# Mutating a nanobody against a bacterial GIY-YIG domain-containing protein

The target is a bacterial GIY-YIG domain-containing protein: MAYHIYILQSIQTGRLYIGQTANLVSRLDRHNAGSVPSTKPYRPWNLIFSKEFLTRTEAIKEENRLKKLKSKDYILKYISAKASRL

The starting nanobody, numbered sequentially rather than by an antibody scheme: QVKLQESGGGLVQPGESLTLSCAVSVRDFRKYNMGWYRQAPGKQREMVASILFEGVILYLDSVKGRFTVSRDNTKNTVKLQMNSLKPEDTAIYYCNALRIVGGRSDNYWGQGTQVTVSS

Modelled complex:
Amino acid sequence: MAYHIYILQSIQTGRLYIGQTANLVSRLDRHNAGSVPSTKPYRPWNLIFSKEFLTRTEAIKEENRLKKLKSKDYILKYISAKASRL
Amino acid sequence: QVKLQESGGGLVQPGESLTLSCAVSVRDFRKYNMGWYRQAPGKQREMVASILFEGVILYLDSVKGRFTVSRDNTKNTVKLQMNSLKPEDTAIYYCNALRIVGGRSDNYWGQGTQVTVSS
Repeated sequence: MAYHIYILQSIQTGRLYIGQTANLVSRLDRHNAGSVPSTKPYRPWNLIFSKEFLTRTEAIKEENRLKKLKSKDYILKYISAKASRL
Repeated sequence: QVKLQESGGGLVQPGESLTLSCAVSVRDFRKYNMGWYRQAPGKQREMVASILFEGVILYLDSVKGRFTVSRDNTKNTVKLQMNSLKPEDTAIYYCNALRIVGGRSDNYWGQGTQVTVSS
């Protein structure tokens, strides 16, 4: 079973949200359907980054690291660094 | 100068199909997250389909199984195949291109193409 970290950006406000899930499609749908109170006011949400991990422990560790950044600028730099490997 | 040009919209009957195309004038197209969004009158713009630079594909639940998004990184195009169209699919459809560079997100939109499914 694969685990995902993901980063959403509000289309209207630019606000970021960081999460972890085993099912990206289901989770994004819940955010955009208004089923997640913390993200409901800032809909619609765009998925701007995801990364797959083999274990839940690795995914949670990375999710926690990203949440500790607490800066949109640093989070966007993190995403940009991952994209540069293409 | 980034340009997104949608095409393929029109007026169709319920159950018919349309293919939307988006031509994107950028360097390094493969590094962009691409998406199709739609907006009906009086409603908020909603994501219909997304295809990320690393290959992840997402669909709005109500279009899953009917719509297919694809991208061609050599022609810098994104397509949306829309089958079994319904009146509730009537909207302006927008192409979206997003790339994260350093500490900012560069987010680009096309002008939109109208899709009308007669009731």

All structures and binding changes here are computational predictions, not experimental observations.

1. The binder's Phe53, in CDR2, rests against target Ala83 and Leu86. What does F53R do? Predicted affinity is about the same, so the starting design remains the parent, the best design so far. Arg53 lies against Ala83 and hydrogen-bonds to its backbone, while binder Met47 gains contact with target Leu28. These gains may offset losing Leu86.

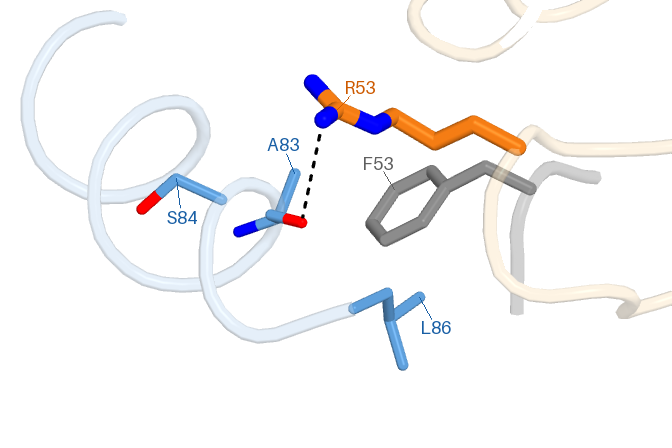
F53R near target Ala83 and Leu86, with the old side chain gray, the new one orange and target residues blue. Here and below, any dashes link polar atoms that lie close in one sampled model; the text goes by what most predictions agree on, which may be fewer bonds.

2. Val56 in the binder's CDR2 only grazes target Leu24 and Ser50. How does V56K fare? Predicted binding is essentially unchanged, and the parent stays. Lys56 packs against Leu24, and binder Met47 again meets target Leu28, but the extra contact seems to add little.

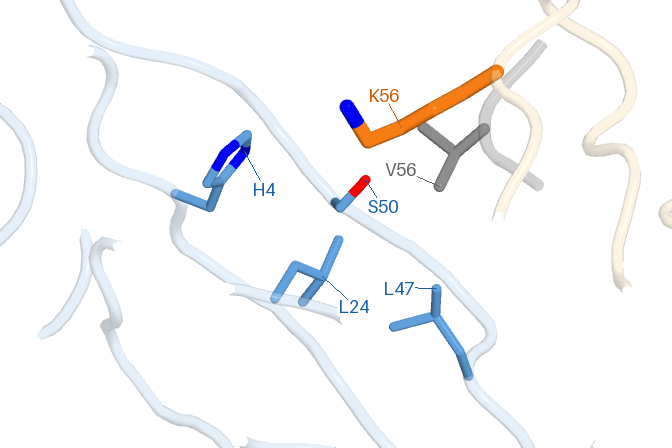
V56K beside target Leu24, Leu47 and Ser50.

3. The binder's Ile100, in CDR3, sits against Leu76, Ile79 and Ser80 of a target helix. What follows from I100Y? The mutation is expected to hurt and is dropped. No reliable pose emerges, so new contacts are unknown, but a large ring with a polar tip may fit this mostly aliphatic patch poorly.

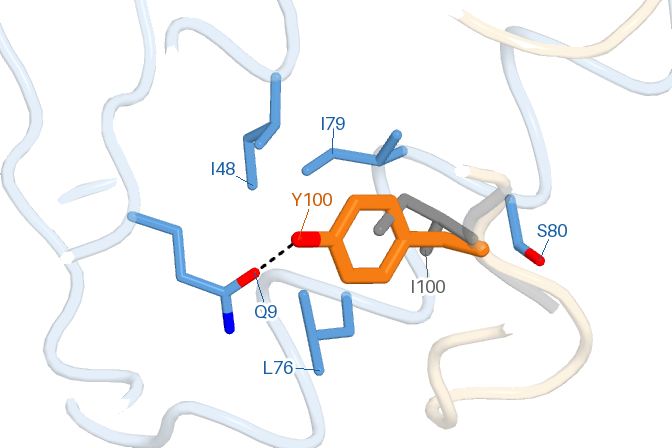
I100Y among target Ile48, Leu76, Ile79 and Ser80.

4. Also in the binder's CDR3, Leu98 contacts Ile48 on a target strand. Does L98F change anything? Predicted affinity is lower, so leucine stays. The variant cannot be placed with confidence; perhaps the rigid ring needs more room than the strand allows.

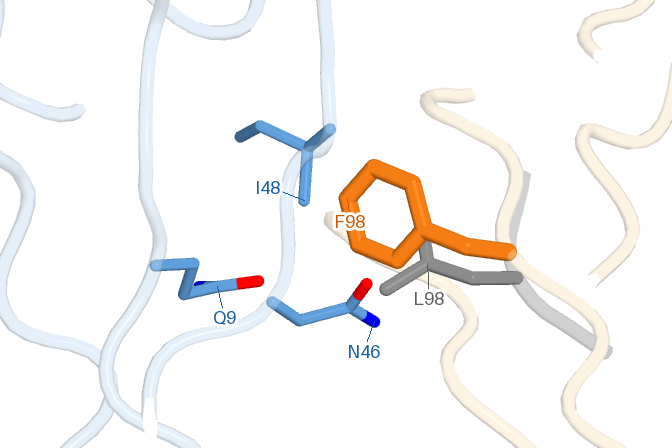
L98F with target Gln9, Asn46 and Ile48.

5. Leu58 in the binder's CDR2 covers the target's hydrophobic Leu24, Val25 and Leu47. What is the effect of L58I? Predicted binding is stronger, and this variant becomes the parent. Ile58 touches the same residues, so the contacts alone do not explain the gain. Branching nearer the backbone may give a closer fit.

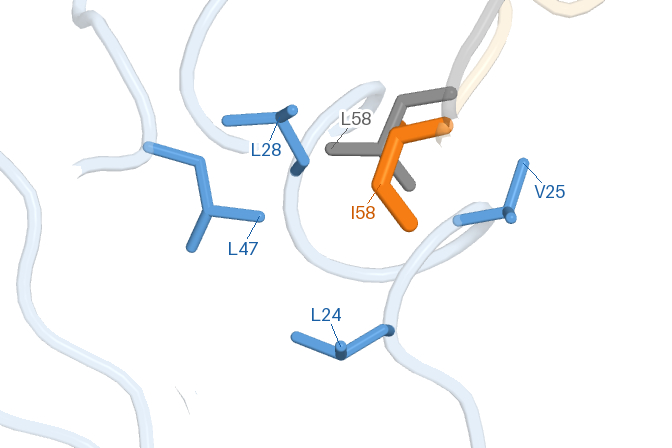
L58I with target Leu24, Val25, Leu28 and Leu47.

6. The binder's Glu54, in CDR2, brushes Phe49 and Ser50 on the target strand. How does E54F compare? It is predicted to weaken binding and is set aside. Its pose is uncertain, but a bulky nonpolar ring may be a poor partner for the strand's polar backbone.

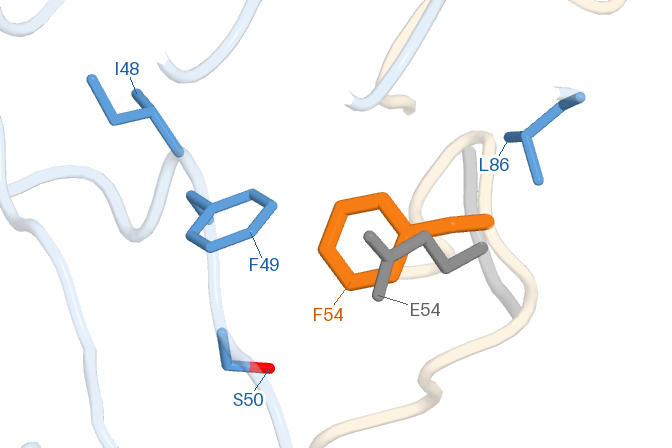
E54F near target Ile48, Phe49 and Ser50.

7. What about E54P, replacing the same binder glutamate at the edge of target Phe49 and Ser50? Predicted affinity is far lower, and the parent stands. There is no dependable pose to inspect. Proline restricts the backbone and lacks an amide hydrogen, so it may distort CDR2.

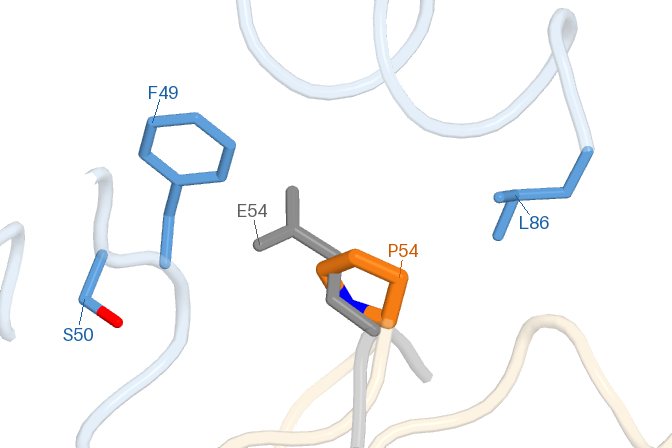
E54P laid onto the parent's pose, with target Phe49, Ser50 and Leu86.

8. Ser105 in the binder's CDR3 hydrogen-bonds to target Gln9 and leans on target Leu76. What does S105V bring? It is predicted to diminish binding, so serine is kept. Although the modelled pose is unreliable, valine has no hydroxyl to offer Gln9, which is the likely cost.

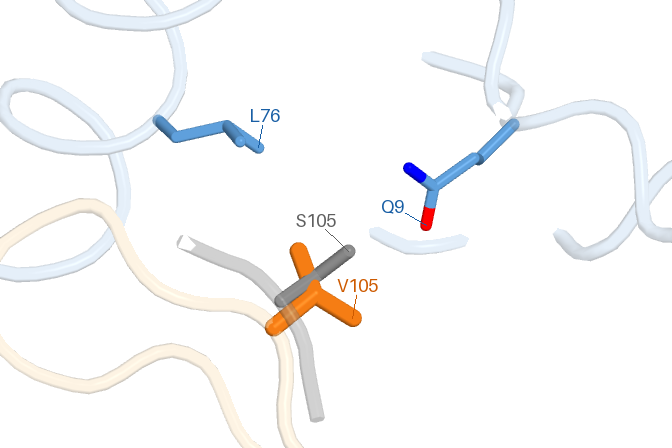
S105V with target Gln9 and Leu76.

9. The binder's Gly103, in CDR3, makes only glancing contact with target Asp73, Leu76 and Lys77. How does G103W turn out? Predicted binding is weaker, and the mutation is discarded. Its contacts cannot be assigned reliably. The loop may need glycine's small size or backbone freedom.

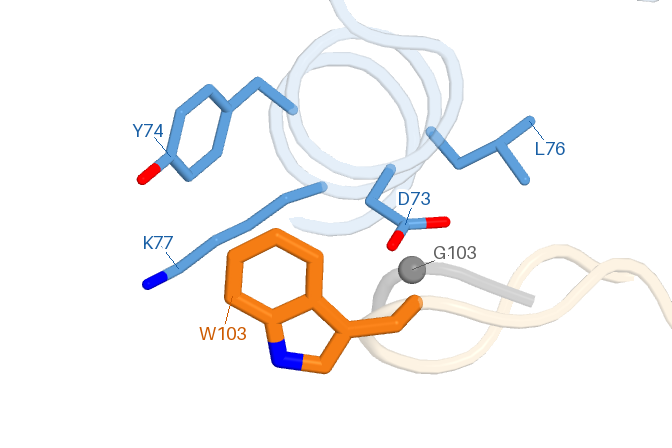
G103W beside target Asp73, Tyr74, Leu76 and Lys77.

10. Next door, the backbone of binder Gly102 hydrogen-bonds to target Ser80 and to the backbone of target Lys77. Does G102A matter? It is expected to hurt, so glycine remains. Ala102 loses those bonds and only skims both residues, suggesting that a methyl group is enough to shift the loop. Binder Arg30 gains packing and a hydrogen bond with target Leu86, apparently too little to compensate.

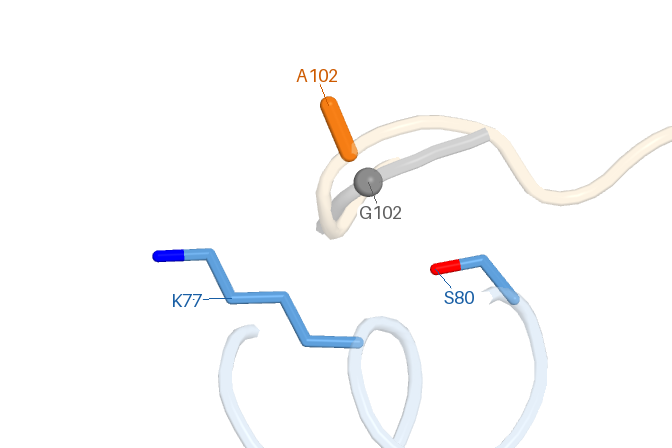
G102A with target Lys77 and Ser80.

11. Asn96 in the binder's CDR3 scarcely reaches target Asn46. What comes of N96L? Predicted affinity is higher, and the parent now carries L58I/N96L. Leu96 also scarcely reaches Asn46, while binder Arg30 gains a hydrogen bond to the backbone of target Leu86. The local contacts offer no explanation; leucine may help support the base of CDR3.

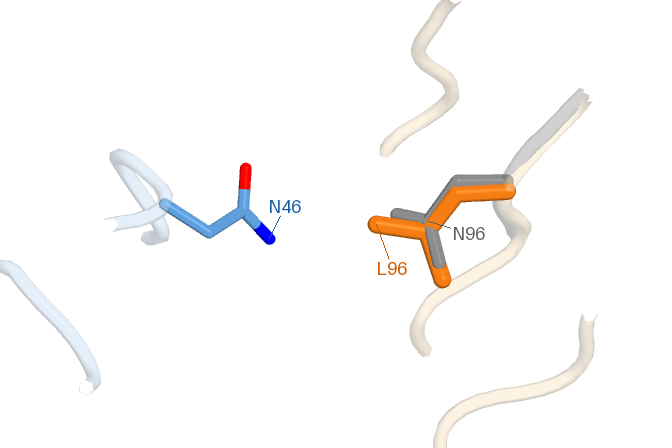
N96L next to target Asn46.

12. Binder Leu98 still rests on target Ile48. What happens with L98P? Predicted binding is much weaker, leaving the parent in place. No trustworthy pose results, but proline could both reduce the packing against Ile48 and disturb the backbone leading into CDR3.

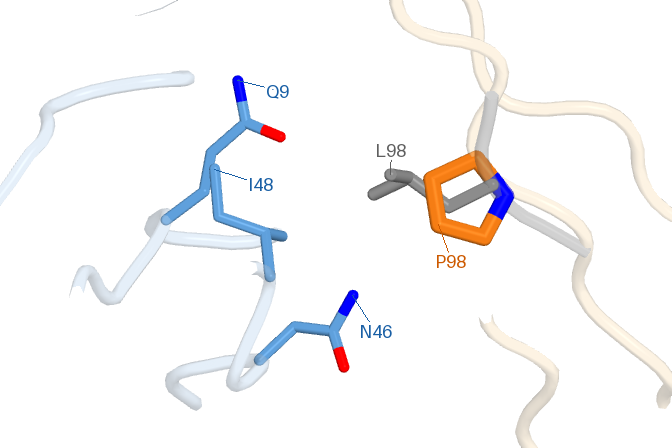
L98P with target Gln9, Asn46 and Ile48.

13. In this parent, Lys31 of the binder's CDR1 lightly touches target Ala83, Ser84 and Leu86. How does K31W fare? It is predicted to diminish binding sharply and is dropped. The pose is uncertain, and lysine's slight contacts do not explain so large a loss. Tryptophan may crowd the target's C-terminal end or the binder's own loops.

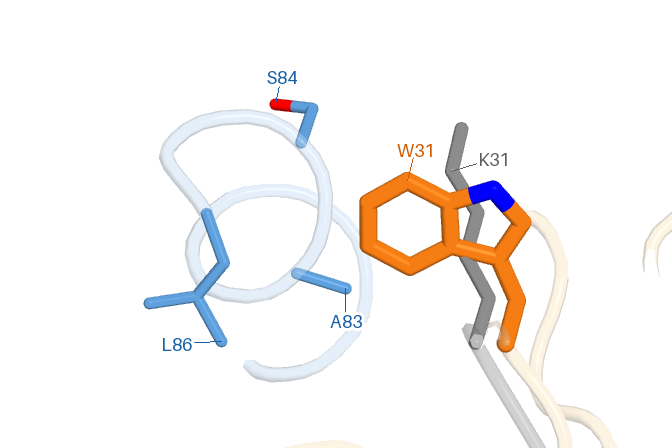
K31W near target Ala83, Ser84 and Leu86.

14. Binder Ile100 now nestles among target Ile48, Leu76, Ile79 and Ser80. What does the isomer swap I100L do? Predicted affinity is far lower, so isoleucine stays. The variant has no reliable placement. Since tyrosine also fares poorly, the site probably depends on isoleucine's particular shape as well as its hydrophobicity.

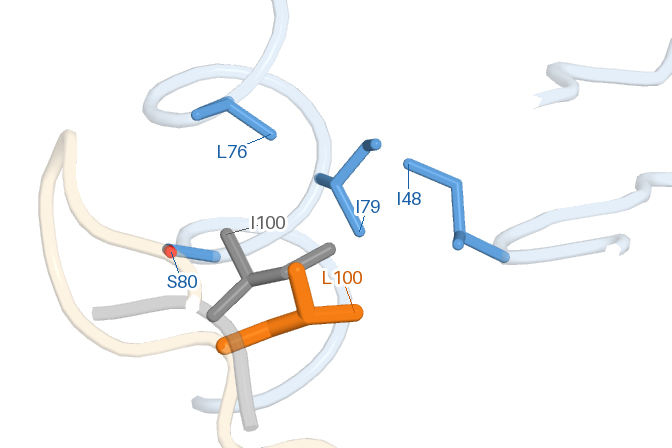
I100L among target Ile48, Leu76, Ile79 and Ser80.

15. Arg104 in the binder's CDR3 just grazes target Leu76. What follows from reversing its charge with R104E? Predicted binding holds about level, and the parent is retained. Glu104 is similarly peripheral, which probably explains the tolerance. Elsewhere, binder Glu54 settles against target Phe49.

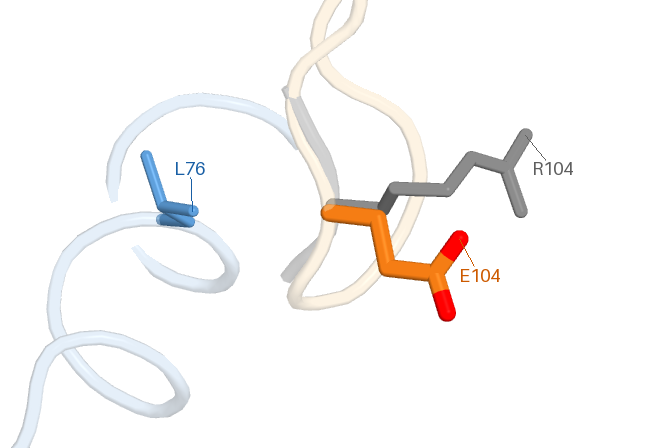
R104E beside target Leu76.

16. Binder Phe53 now lies against target Phe49, Ile79, Lys82, Ala83 and Leu86. How does F53L compare? It is predicted to weaken binding greatly and is discarded. Leu53 keeps only Leu86, and binder Arg30 loses its bond to that residue's backbone. Leucine may lack the reach or flat surface of phenylalanine and arginine, though arginine was tried in an earlier parent.

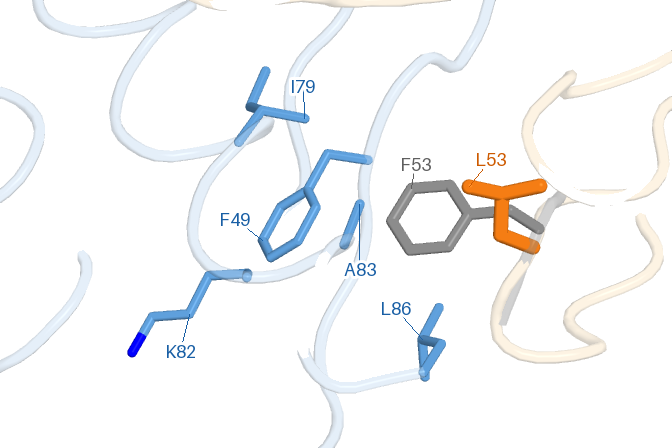
F53L with target Phe49, Ile79, Lys82, Ala83 and Leu86.

17. Binder Leu96 has only marginal contact with target Asn46. Does L96I make a difference? Predicted affinity hardly moves, so leucine is kept. Ile96 brushes target Ile11 instead, suggesting that either aliphatic side chain serves without a precise fit to the target.

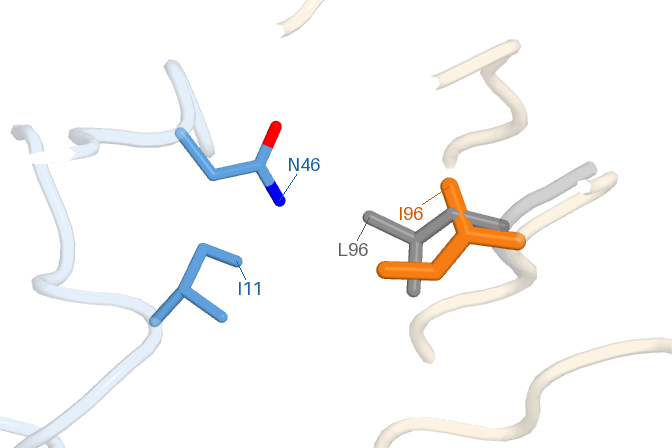
L96I with target Ile11 and Asn46.

18. Binder Gly103 still skims target Asp73, Leu76 and Lys77. What is the effect of G103F? It is expected to hurt, and the parent stands. Phe103 packs against target Asp73, Tyr74 and Lys77, but binder Arg30 loses its bond to the backbone of target Leu86. As with tryptophan, replacing glycine may strain the loop, here outweighing the added contact.

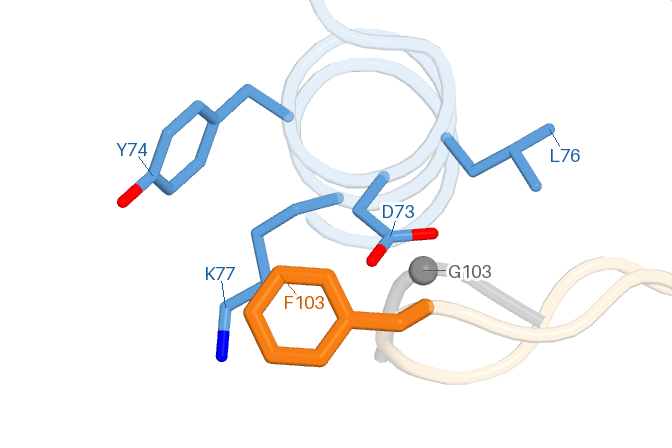
G103F beside target Asp73, Tyr74, Leu76 and Lys77.

19. Binder Glu54 remains in faint contact with target Phe49 and Ser50. What does E54Q do? It is predicted to boost binding and joins the parent. Gln54 packs against Phe49 and hydrogen-bonds to the backbone of Ser50. Its amide can donate a hydrogen bond, unlike the side chains of glutamate, phenylalanine and proline, which plausibly explains the preference.

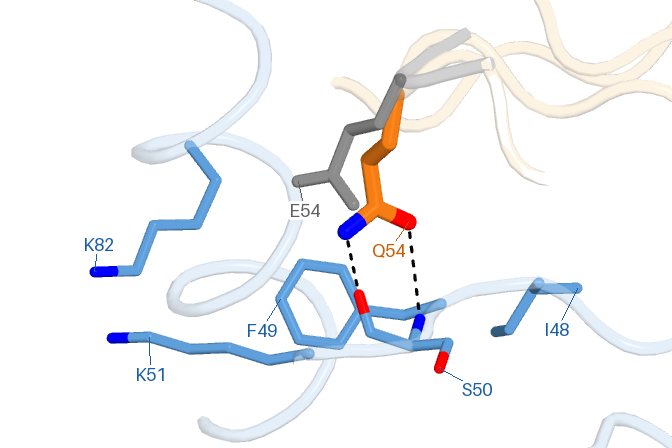
E54Q with target Phe49, Ser50, Lys51 and Lys82.

The best design carries E54Q/L58I/N96L. Its predicted binding is far stronger than the starting design's, and its interface is modelled with moderate confidence.

Its sequence is: QVKLQESGGGLVQPGESLTLSCAVSVRDFRKYNMGWYRQAPGKQREMVASILFQGVIIYLDSVKGRFTVSRDNTKNTVKLQMNSLKPEDTAIYYCLALRIVGGRSDNYWGQGTQVTVSS

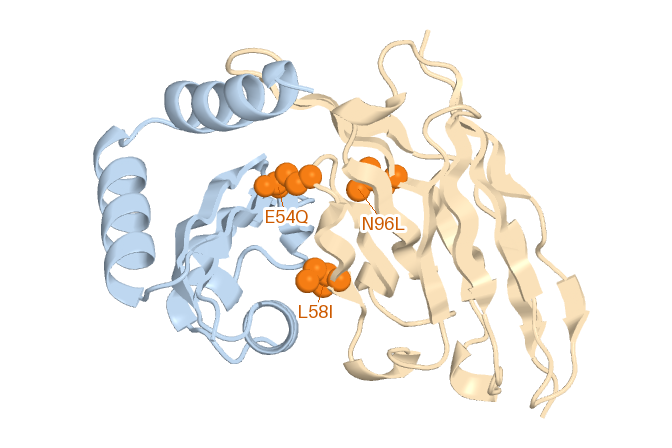
The final complex, with the target pale blue, the binder pale orange and the side chains changed by E54Q/L58I/N96L as orange spheres.

Against this target, the predictions favor closely fitted hydrophobic side chains. They prefer isoleucine at binder position 58, against target Leu24, Val25, Leu28 and Leu47, and at 100, between target Ile48 and the helix bearing Leu76 and Ile79. Binder Leu98 suits target Ile48, and binder Phe53 spans target Phe49 and the C-terminal residues. Leucine or isoleucine is favored at binder position 96, despite little direct contact.

The favored polar contacts join binder Gln54 to the backbone of target Ser50, binder Ser105 to target Gln9, and the backbone of binder Gly102 to target Lys77 and Ser80. Binder Asn33, Tyr37, Leu52 and Trp109 also line the modelled interface, and binder Asp61 sits near the like charge of target Asp29, but these positions are untested.

The predictions argue against replacing binder Gly102 or Gly103, against proline at 54 or 98, and against the aromatic residues tried at 31, 54, 98 and 100. Even conservative-looking swaps call for care, since leucine at 53 or 100 is expected to weaken binding greatly.